Swapping side chains on a minibinder for Nob1

The surface this binder covers on the endoribonuclease Nob1, from Methanomicrobiales, is mostly loops, with a short helical stretch and a few strand residues. It offers hydrophobic side chains, exposed backbone and several arginines and lysines. The binder is a helical miniprotein of 86 residues.

Target sequence: MRLVLDSSAFFAGVSLEGSLFGGELCTTPSVVSELRDLSSKARFDLLCERGLRVIDPETESVRQVREVAVAMGEGSSLSTTDCEVLALALQCEAAVLSDDYALQNVGRSLHLRIIPLHQKGGRNIRWKFRCSGCGRYYGGPGECKVCGALIQRRLK

Starting binder sequence: SEEEMFELYKEFYRFEINFKKNILEFILMNLDLSDEQEDLIIEMYDMVEEFEDYLNSSDDLEELKERFEELKERFEEYKERLKELQ

In silico complex, binder last:
């Protein structure tokens, strides 16, 4: 699965590795051209050594994103760089890493998955609680009433 | 001052753990994981929450630094295990 990085991923100094996604990191030439300071450039170089790809989005994808942004009233809020980030994500069916609100709003309208960097994410995890010994499900943590093993939180 | 330095480190660690939690939550909620992959991701999430609890109560910068380095080392170990499951 691919993750598309906007400029903020490089400015914030966040350590990223594609291994968590089982896939690759991507960005656009316009994002790269915005990296002006030495530390952002160093992070870009390091990520390229680890497989970051720079991919120019297709003109049709860019046009699609711009049309949706205008329809939502975000046409002036969404920069050309952010528009190209979303376009790349759309054509690649990738998630997008960004704290930019306009990018996030338009991306969600395009049914793209958005990961914030430093914003507290939506903590809508609905934990299930499953016995580690027998697999029975419960309403919360504790000890299994049947086998006595620890009840642990799970997503599935 | 030492107090200002301590607060800067705590702010940095909060940024780091928020990002780690955001990534792990995304993986849990949006990817189709095997039971073994889910176990590893939840263990990583537990590690971040344990560090966050320590961060919120800490008054010792050097111990805080040590615990963060331990978290990073364990994260790299788990990333390698996840890579092998792909």
């Amino acid at each position: 699965m691919r993750l598309v990085l906007d400029s903020s991923a490089f400015f914030a100094g966040v350590s990223l590795e594609g291994s968590l996604f089982g896939g690759e990191l991507c960005t656009t030439p316009s994002v790269v051209s915005e990296l002006r300071d030495l530390s952002s450039k160093a992070r870009f170089d390091l990520l390229c050594e680890r497989g970051l790809r720079v991919i120019d989005p297709e003109t049709e994808s860019v046009r699609q994103v711009r049309e949706v942004a205008v329809a939502m009233g975000e046409g002036s809020s969404l920069s050309t760089t952010d528009c190209e980030v979303l376009a790349l994500a759309l054509q690649c069916e990738a998630a997008v890493l960004s704290d930019d609100y306009a990018l996030q709003n338009v991306g969600r309208s395009l049914h793209l998955r958005i990961i914030p960097l430093h914003q507290k994410g939506g903590r809508n995890i609905r934990w299930k609680f499953r016995c580690s010994g027998c697999g029975r499900y419960y309403g919360g943590p504790g000890e299994c009433k049947v086998c006595g093993a620890l009840i642990q939180r799970r997503l599935k | 001052s030492e107090e200002e330095m301590f607060e800067l480190y705590k702010e940095f660690y909060r940024f780091e753990i928020n990002f780690k939690k955001n990534i792990l939550e995304f993986i849990l909620m949006n990817l189709d994981l095997s039971d073994e992959q889910e176990d590893l991701i939840i263990e990583m999430y537990d590690m971040v929450e344990e560090f966050e609890d320590y961060l919120n109560s800490s008054d010792d910068l050097e111990e805080l630094k040590e615990r963060f380095e331990e978290l990073k080392e364990r994260f790299e170990e788990y990333k390698e295990r996840l890579k092998e499951l792909q």

All structures and changes in binding described here are computed, and none is measured. Each design makes swaps in the reference, the best binder so far, which at first is the starting sequence.

1. What does M29E/N30D/S57A do? In binder helix 1, Met29 lies against the target's Asn124 and Ile125 and Asn30 against its Arg113, while Ser57 in helix 2 has no lasting contact. Computed binding is essentially unchanged, and the reference stays. Asp30 forms a salt bridge with Arg113, but Glu29 only grazes the target, so a gain and a loss may cancel.

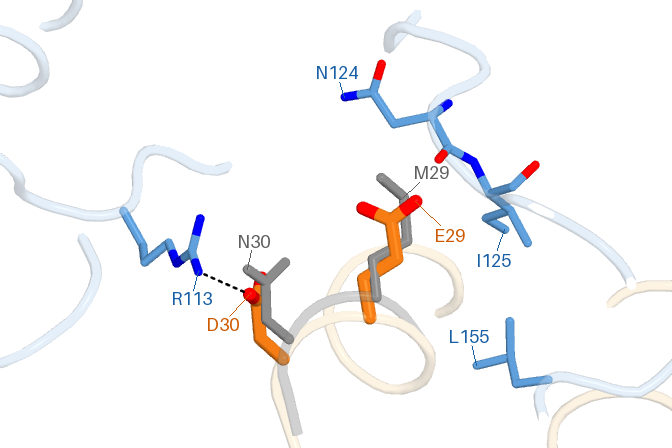
M29E and N30D near target Arg113, Asn124, Ile125 and Leu155, with old side chains gray, new ones orange and target residues blue. Here and below, any dashes link polar atoms that lie close in one sampled model; only those that persist from model to model count as bonds in the text.

2. How does L28I/L82V fare? Leu28 in helix 1 rests on target Leu155, and Leu82 in helix 3 brushes target Leu20. Predicted affinity holds level, so neither swap is kept. Ile28 reaches target Ile125 as well as Leu155, while Val82 loses touch. These conservative changes probably leave the overall hydrophobic packing similar.

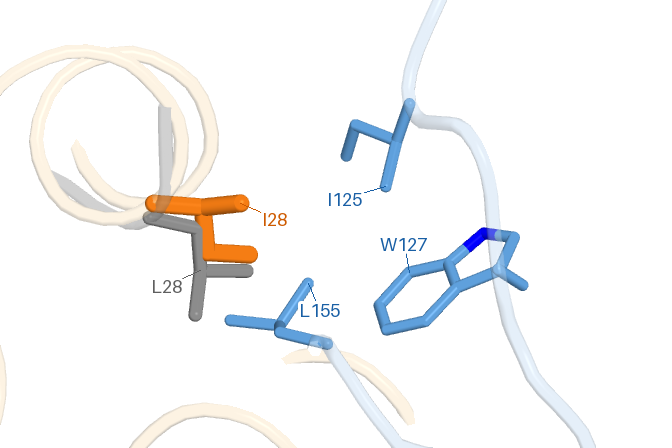
L28I beside target Ile125, Trp127 and Leu155.

3. What follows from N30D/K79R? Asn30 contacts target Arg113, and Lys79 in helix 3 touches target Leu20 and pairs with target Glu17. Computed binding goes up, and this becomes the reference. Asp30 stays against Arg113 and forms a salt bridge with target Arg123, while Arg79 keeps both of the lysine's partners. An acid plausibly suits this basic patch, though neither swap is tested alone.

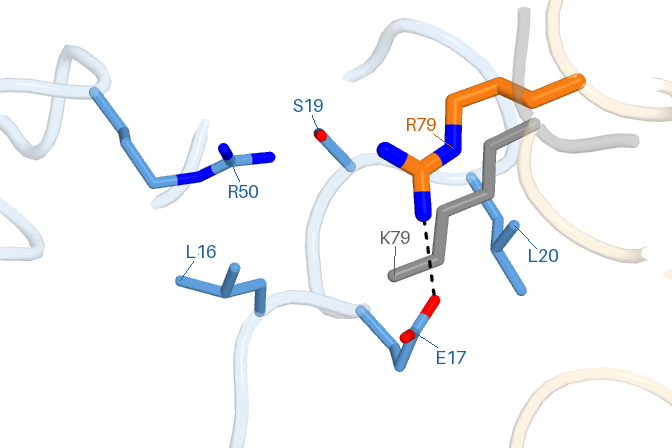
K79R with target Glu17, Leu20 and Arg50.

4. What happens with F15Y/N22Y/D30Y, all in helix 1? Phe15 lies on target His118, and Asp30 meets target Arg113 and Arg123. Asn22 hydrogen-bonds to the target backbone at Pro116, Leu117, Gln119 and Gly121. The design is expected to reduce affinity greatly and is dropped. It cannot be placed reliably on the target, so its contacts are unknown. A bulky ring may not fit where Asn22 holds the loop, but the other swaps could contribute.

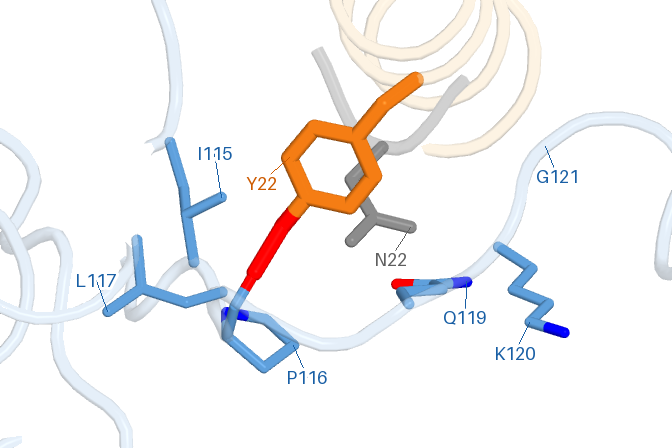
N22Y at the target stretch from Ile115 to Gly121.

5. Where does F26Y/Y78K/L82Y lead? Phe26 in helix 1 sits among the target's Met1, Phe21, Ala95, Arg113 and Ile115, while Tyr78 and Leu82 in helix 3 make no persistent contact. The swaps are expected to enhance affinity, and all enter the reference. Tyr26 keeps those neighbors except Phe21, which now meets binder Tyr82 and Leu24. Lys78 stays clear of the target. Better cover for Phe21 is a possible reason for the gain.

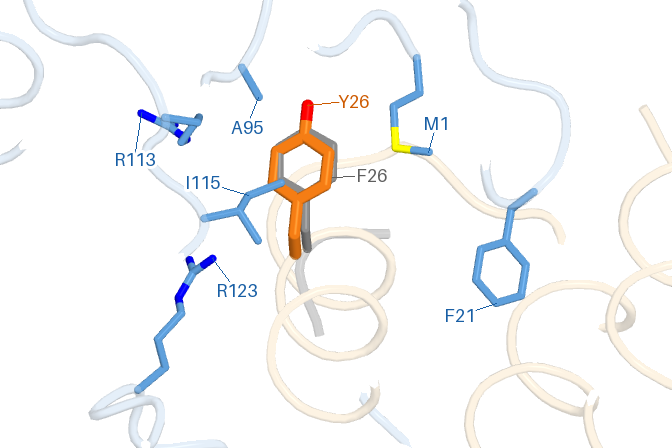
F26Y among target Met1, Phe21, Ala95, Arg113 and Ile115.

6. What is the effect of L28I/E38G/I42D? Leu28 skims target Trp127 and Leu155. In helix 2, Glu38 pairs with target Arg154 and hydrogen-bonds to the backbone of target Leu155 and Lys156, while Ile42 lies against Trp127 and Arg154. Computed binding goes down sharply, and the reference stands. Ile28 contacts target Ile125 and Leu155, Gly38 retains almost nothing, and Asp42 bonds to Arg154 and Leu155 but leaves Trp127. The new acid apparently cannot make up for the lost glutamate and hydrophobic packing, and glycine may also loosen the helix.

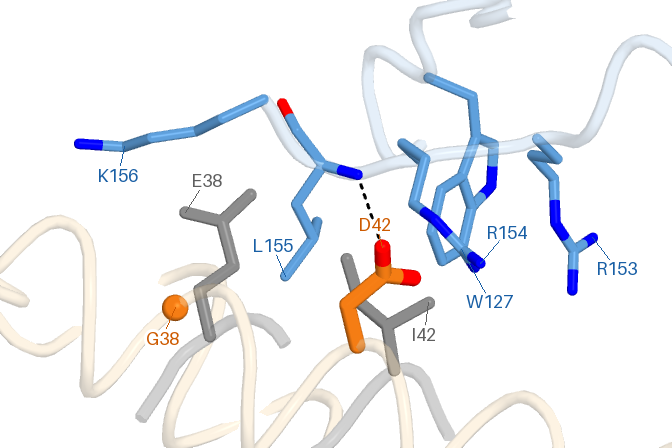
I42D and E38G near target Trp127, Arg154, Leu155 and Lys156.

7. How does D30W/D35Y/E38D compare? Asp30 pairs with target Arg113 and Arg123. Asp35 and Glu38 in helix 2 pair with target Arg154, and Glu38 also holds the adjoining backbone. Little changes in predicted affinity, and the swaps are set aside. Trp30 lies on Arg113 and Tyr35 on Arg154, while Asp38 keeps the salt bridge without the backbone bonds. Aromatic packing on the arginines, and a new bridge from binder Glu25 to Arg123, may offset the losses.

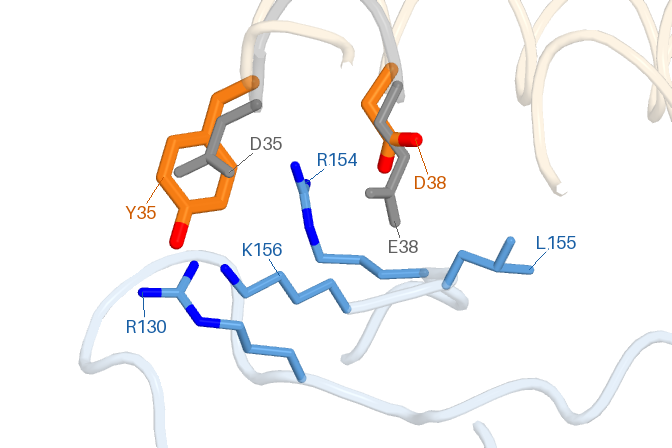
E38D and D35Y with target Arg130, Arg154, Leu155 and Lys156.

8. What does E25P do on its own? Glu25, in helix 1, has only glancing contact with target Arg123 and Ile125. It is expected to reduce affinity and is not kept. Pro25 sits against both residues, but binder Asn22 loses its bond to target Gly121 and binder Ile23 leaves target Ile115. Proline lacks the amide hydrogen a helix needs, so it probably distorts this segment.

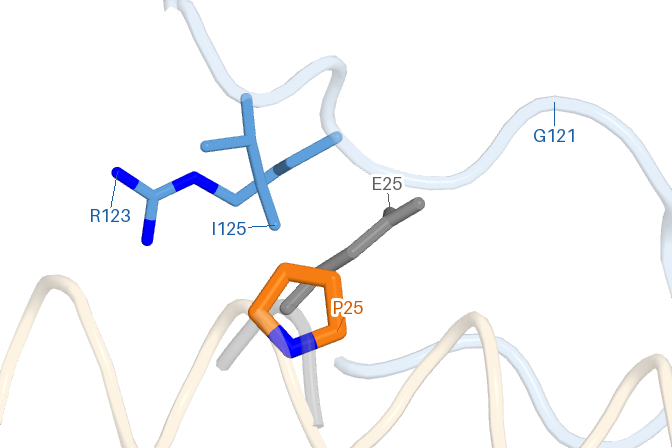
E25P beside target Gly121, Arg123 and Ile125.

9. What comes of D30E/I41Y? Asp30 bridges target Arg113 and Arg123, and Ile41 in helix 2 rests on target Phe21. Computed binding goes down a long way, leaving the reference in place. Glu30 pairs only with Arg113, Tyr41 hardly reaches target Leu20 and Phe21, and binder Asn18 loses its hold on target His118 and Gln119. Tyrosine may be too bulky here, though its effect cannot be separated from that of the longer acid.

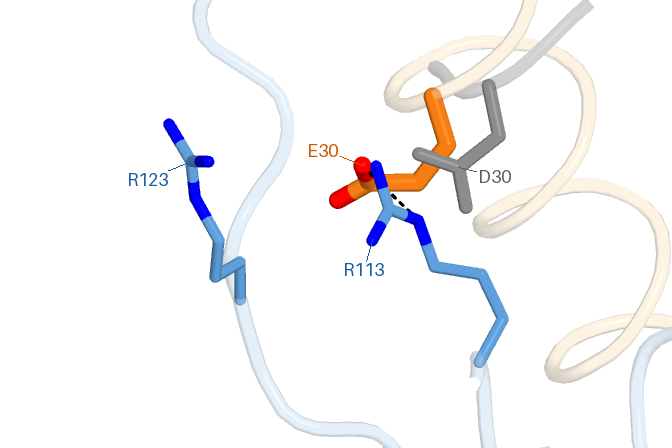
D30E with target Arg113 and Arg123.

10. How does the binder respond to F15H? Phe15, in helix 1, lies against target His118. Computed binding goes up markedly, giving a new reference. His15 still contacts His118. Elsewhere binder Asn18 reaches target Lys120, binder Lys20 hydrogen-bonds to target Ser19, and binder Arg79 bonds to the backbone of target Glu17. A smaller, more polar ring may let the helix settle better, but the local contacts do not explain so large a gain.

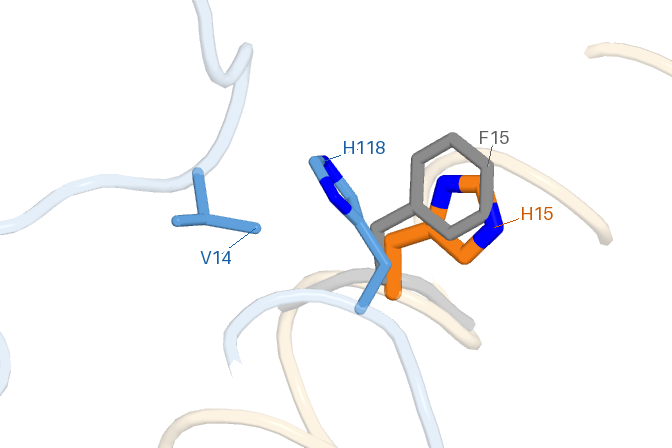
F15H near target Val14 and His118.

11. What about I23W/R79T/K83Y? Ile23 in helix 1 fits among target Leu20, Phe21 and Ile115. In helix 3, Arg79 bonds to the target backbone at Glu17 and Leu20, and Lys83 touches Phe21. This design is expected to reduce affinity substantially and is discarded. Trp23 extends to target Met1 and Leu3, Tyr83 meets target Leu20 and Gly22, and Thr79 touches Leu20 without the hydrogen bonds. Crowding by tryptophan or loss of the arginine's reach could be responsible.

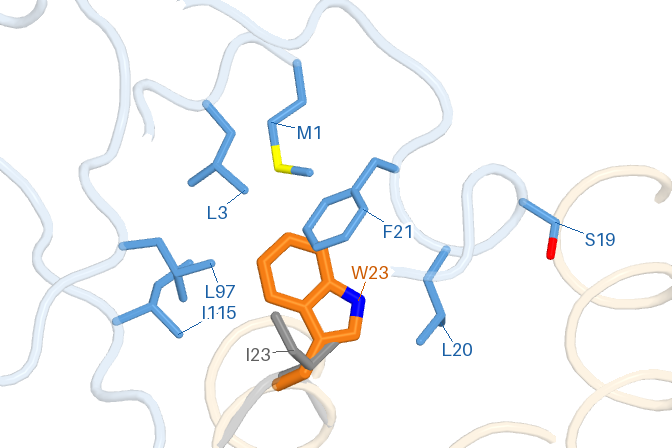
I23W among target Met1, Leu3, Leu20, Phe21 and Ile115.

12. What results from I41M/D46E, both in helix 2? Ile41 contacts target Phe21, and Asp46 pairs with target Arg153. Computed binding goes down, so the reference remains. Both new side chains keep those partners, which leaves the cause unclear. Binder Arg79 loses its bonds to the target backbone, perhaps reflecting a shift in how the helices sit.

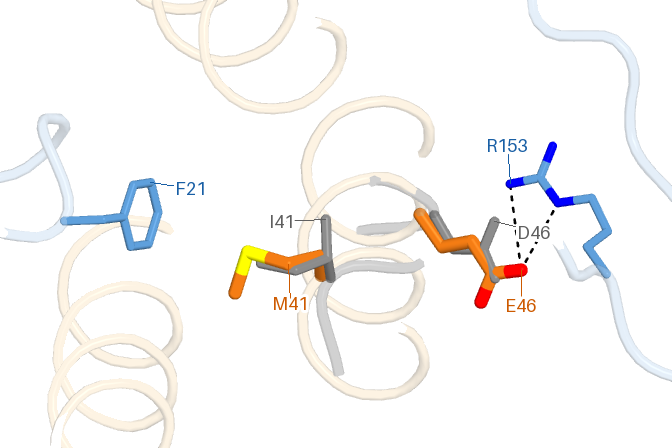
D46E and I41M with target Phe21 and Arg153.

13. How does F19I/I27V/E38Q turn out? In helix 1, Phe19 nestles among the target's Val14, Leu16, Ser19, Leu97 and Leu117, and Ile27 touches its Phe21. Glu38 holds target Arg154 and the neighboring backbone. Computed binding goes down steeply, and nothing is carried forward. Ile19 reaches only Val14 and Leu117, Val27 stays on Phe21, and Gln38 bonds to target Leu155 but has no salt bridge. An underfilled pocket and the missing charge are both plausible causes.

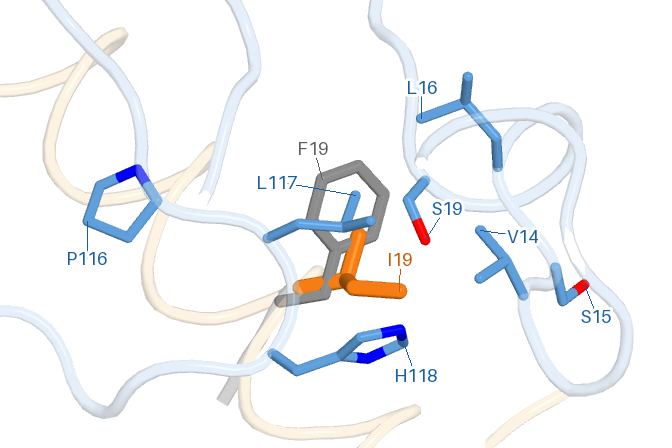
F19I near target Val14, Leu16, Ser19 and Leu117.

14. What does I17V/I41M/M44S bring? Ile17 in helix 1 has no regular target partner, while Ile41 and Met44 in helix 2 both touch target Phe21. The design is expected to enhance affinity and becomes the reference. Val17 stays off the target, Met41 remains on Phe21, and Ser44 only brushes it. Binder Glu16 gains contacts with target Ser15, and binder Leu28 with target Leu155. A smaller residue at 44 may make room for Met41, but no single swap can be credited.

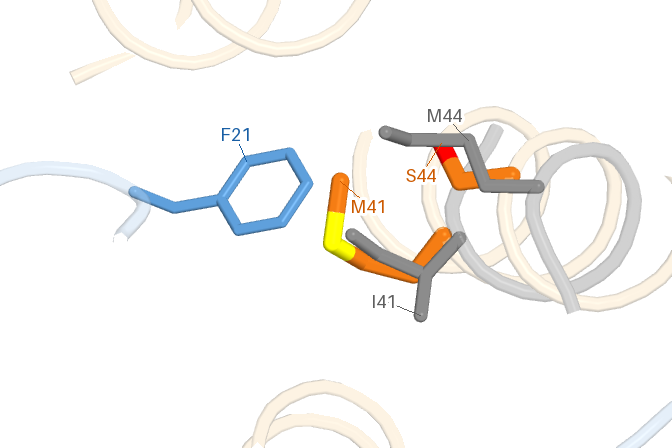
I41M and M44S beside target Phe21.

15. What is the outcome of E16K/Y26R/S44N? Glu16 in helix 1 touches target Val14 and hydrogen-bonds to target Ser15. Tyr26 lies among target Met1, Ala95, Arg113 and Ile115, and Ser44 skims target Phe21. The swaps are expected to reduce affinity severely and are rejected. No dependable binding arrangement emerges. One inference is that arginine suits a largely hydrophobic site beside Arg113 poorly, and that added positive charge is unwelcome on this basic surface.

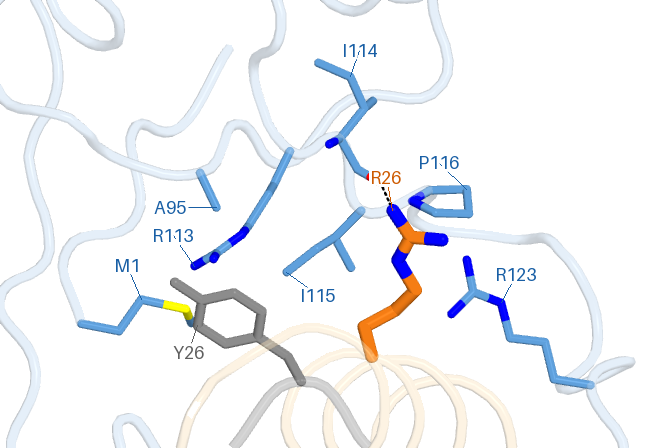
Y26R with target Met1, Ala95, Arg113, Ile115 and Arg123.

16. What does D39Y do? Asp39, in helix 2, forms a salt bridge with target Arg154. Computed binding stays about level, and the reference is retained. Tyr39 only grazes target Gln152 and Arg154. The bridge may be dispensable because binder Asp35 and Glu38 also pair with that arginine.

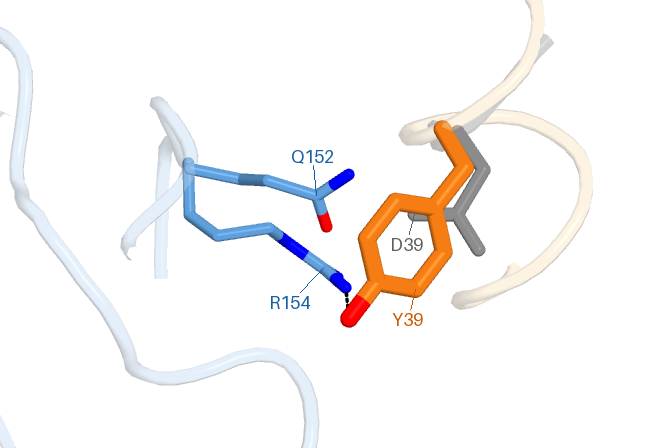
D39Y near target Gln152 and Arg154.

The best overall is design 14, which carries F15H/I17V/F26Y/N30D/I41M/M44S/Y78K/K79R/L82Y and is predicted to bind far better than the starting binder.

Final sequence: SEEEMFELYKEFYRHEVNFKKNILEYILMDLDLSDEQEDLMIESYDMVEEFEDYLNSSDDLEELKERFEELKERFEEKRERYKELQ

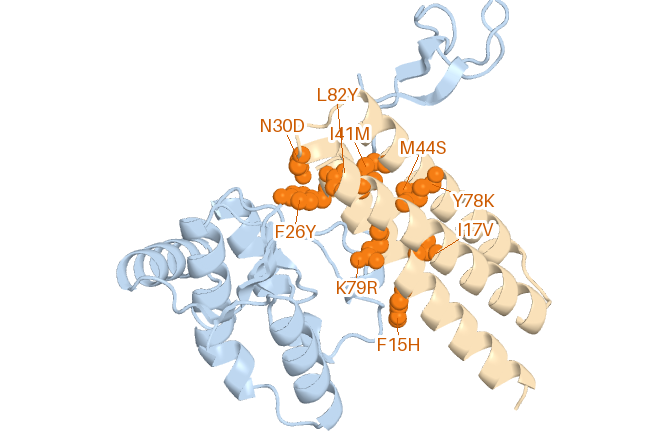
The final complex, with the target pale blue, the binder pale orange and side chains that differ from the start as orange spheres.

The predictions favor a binder whose first helix combines hydrophobic packing with hydrogen bonds to the target's backbone. That means a large ring at 19, a small amide at 22, a medium aliphatic side chain at 23 and an aromatic one at 26, although these preferences come from combined swaps. Histidine at 15, against target His118, is the one gain traced to a single swap. Around target Phe21, the favored design offers Leu24, Ile27, Met41 and Tyr82, with its Arg79 reaching the nearby target backbone.

Toward the target's basic patches, the predictions favor aspartate at binder position 30 and an acid at 38, next to a hydrophobic residue at 42. Not every salt bridge is needed, since aromatics are tolerated at 39, and at 30 and 35 in one combination. The predictions argue against proline within helix 1, and against combinations that add bulky rings at 22, 23 or 41, shrink 19 or 79, remove the charge at 38, or put positive charges at 16 and 26.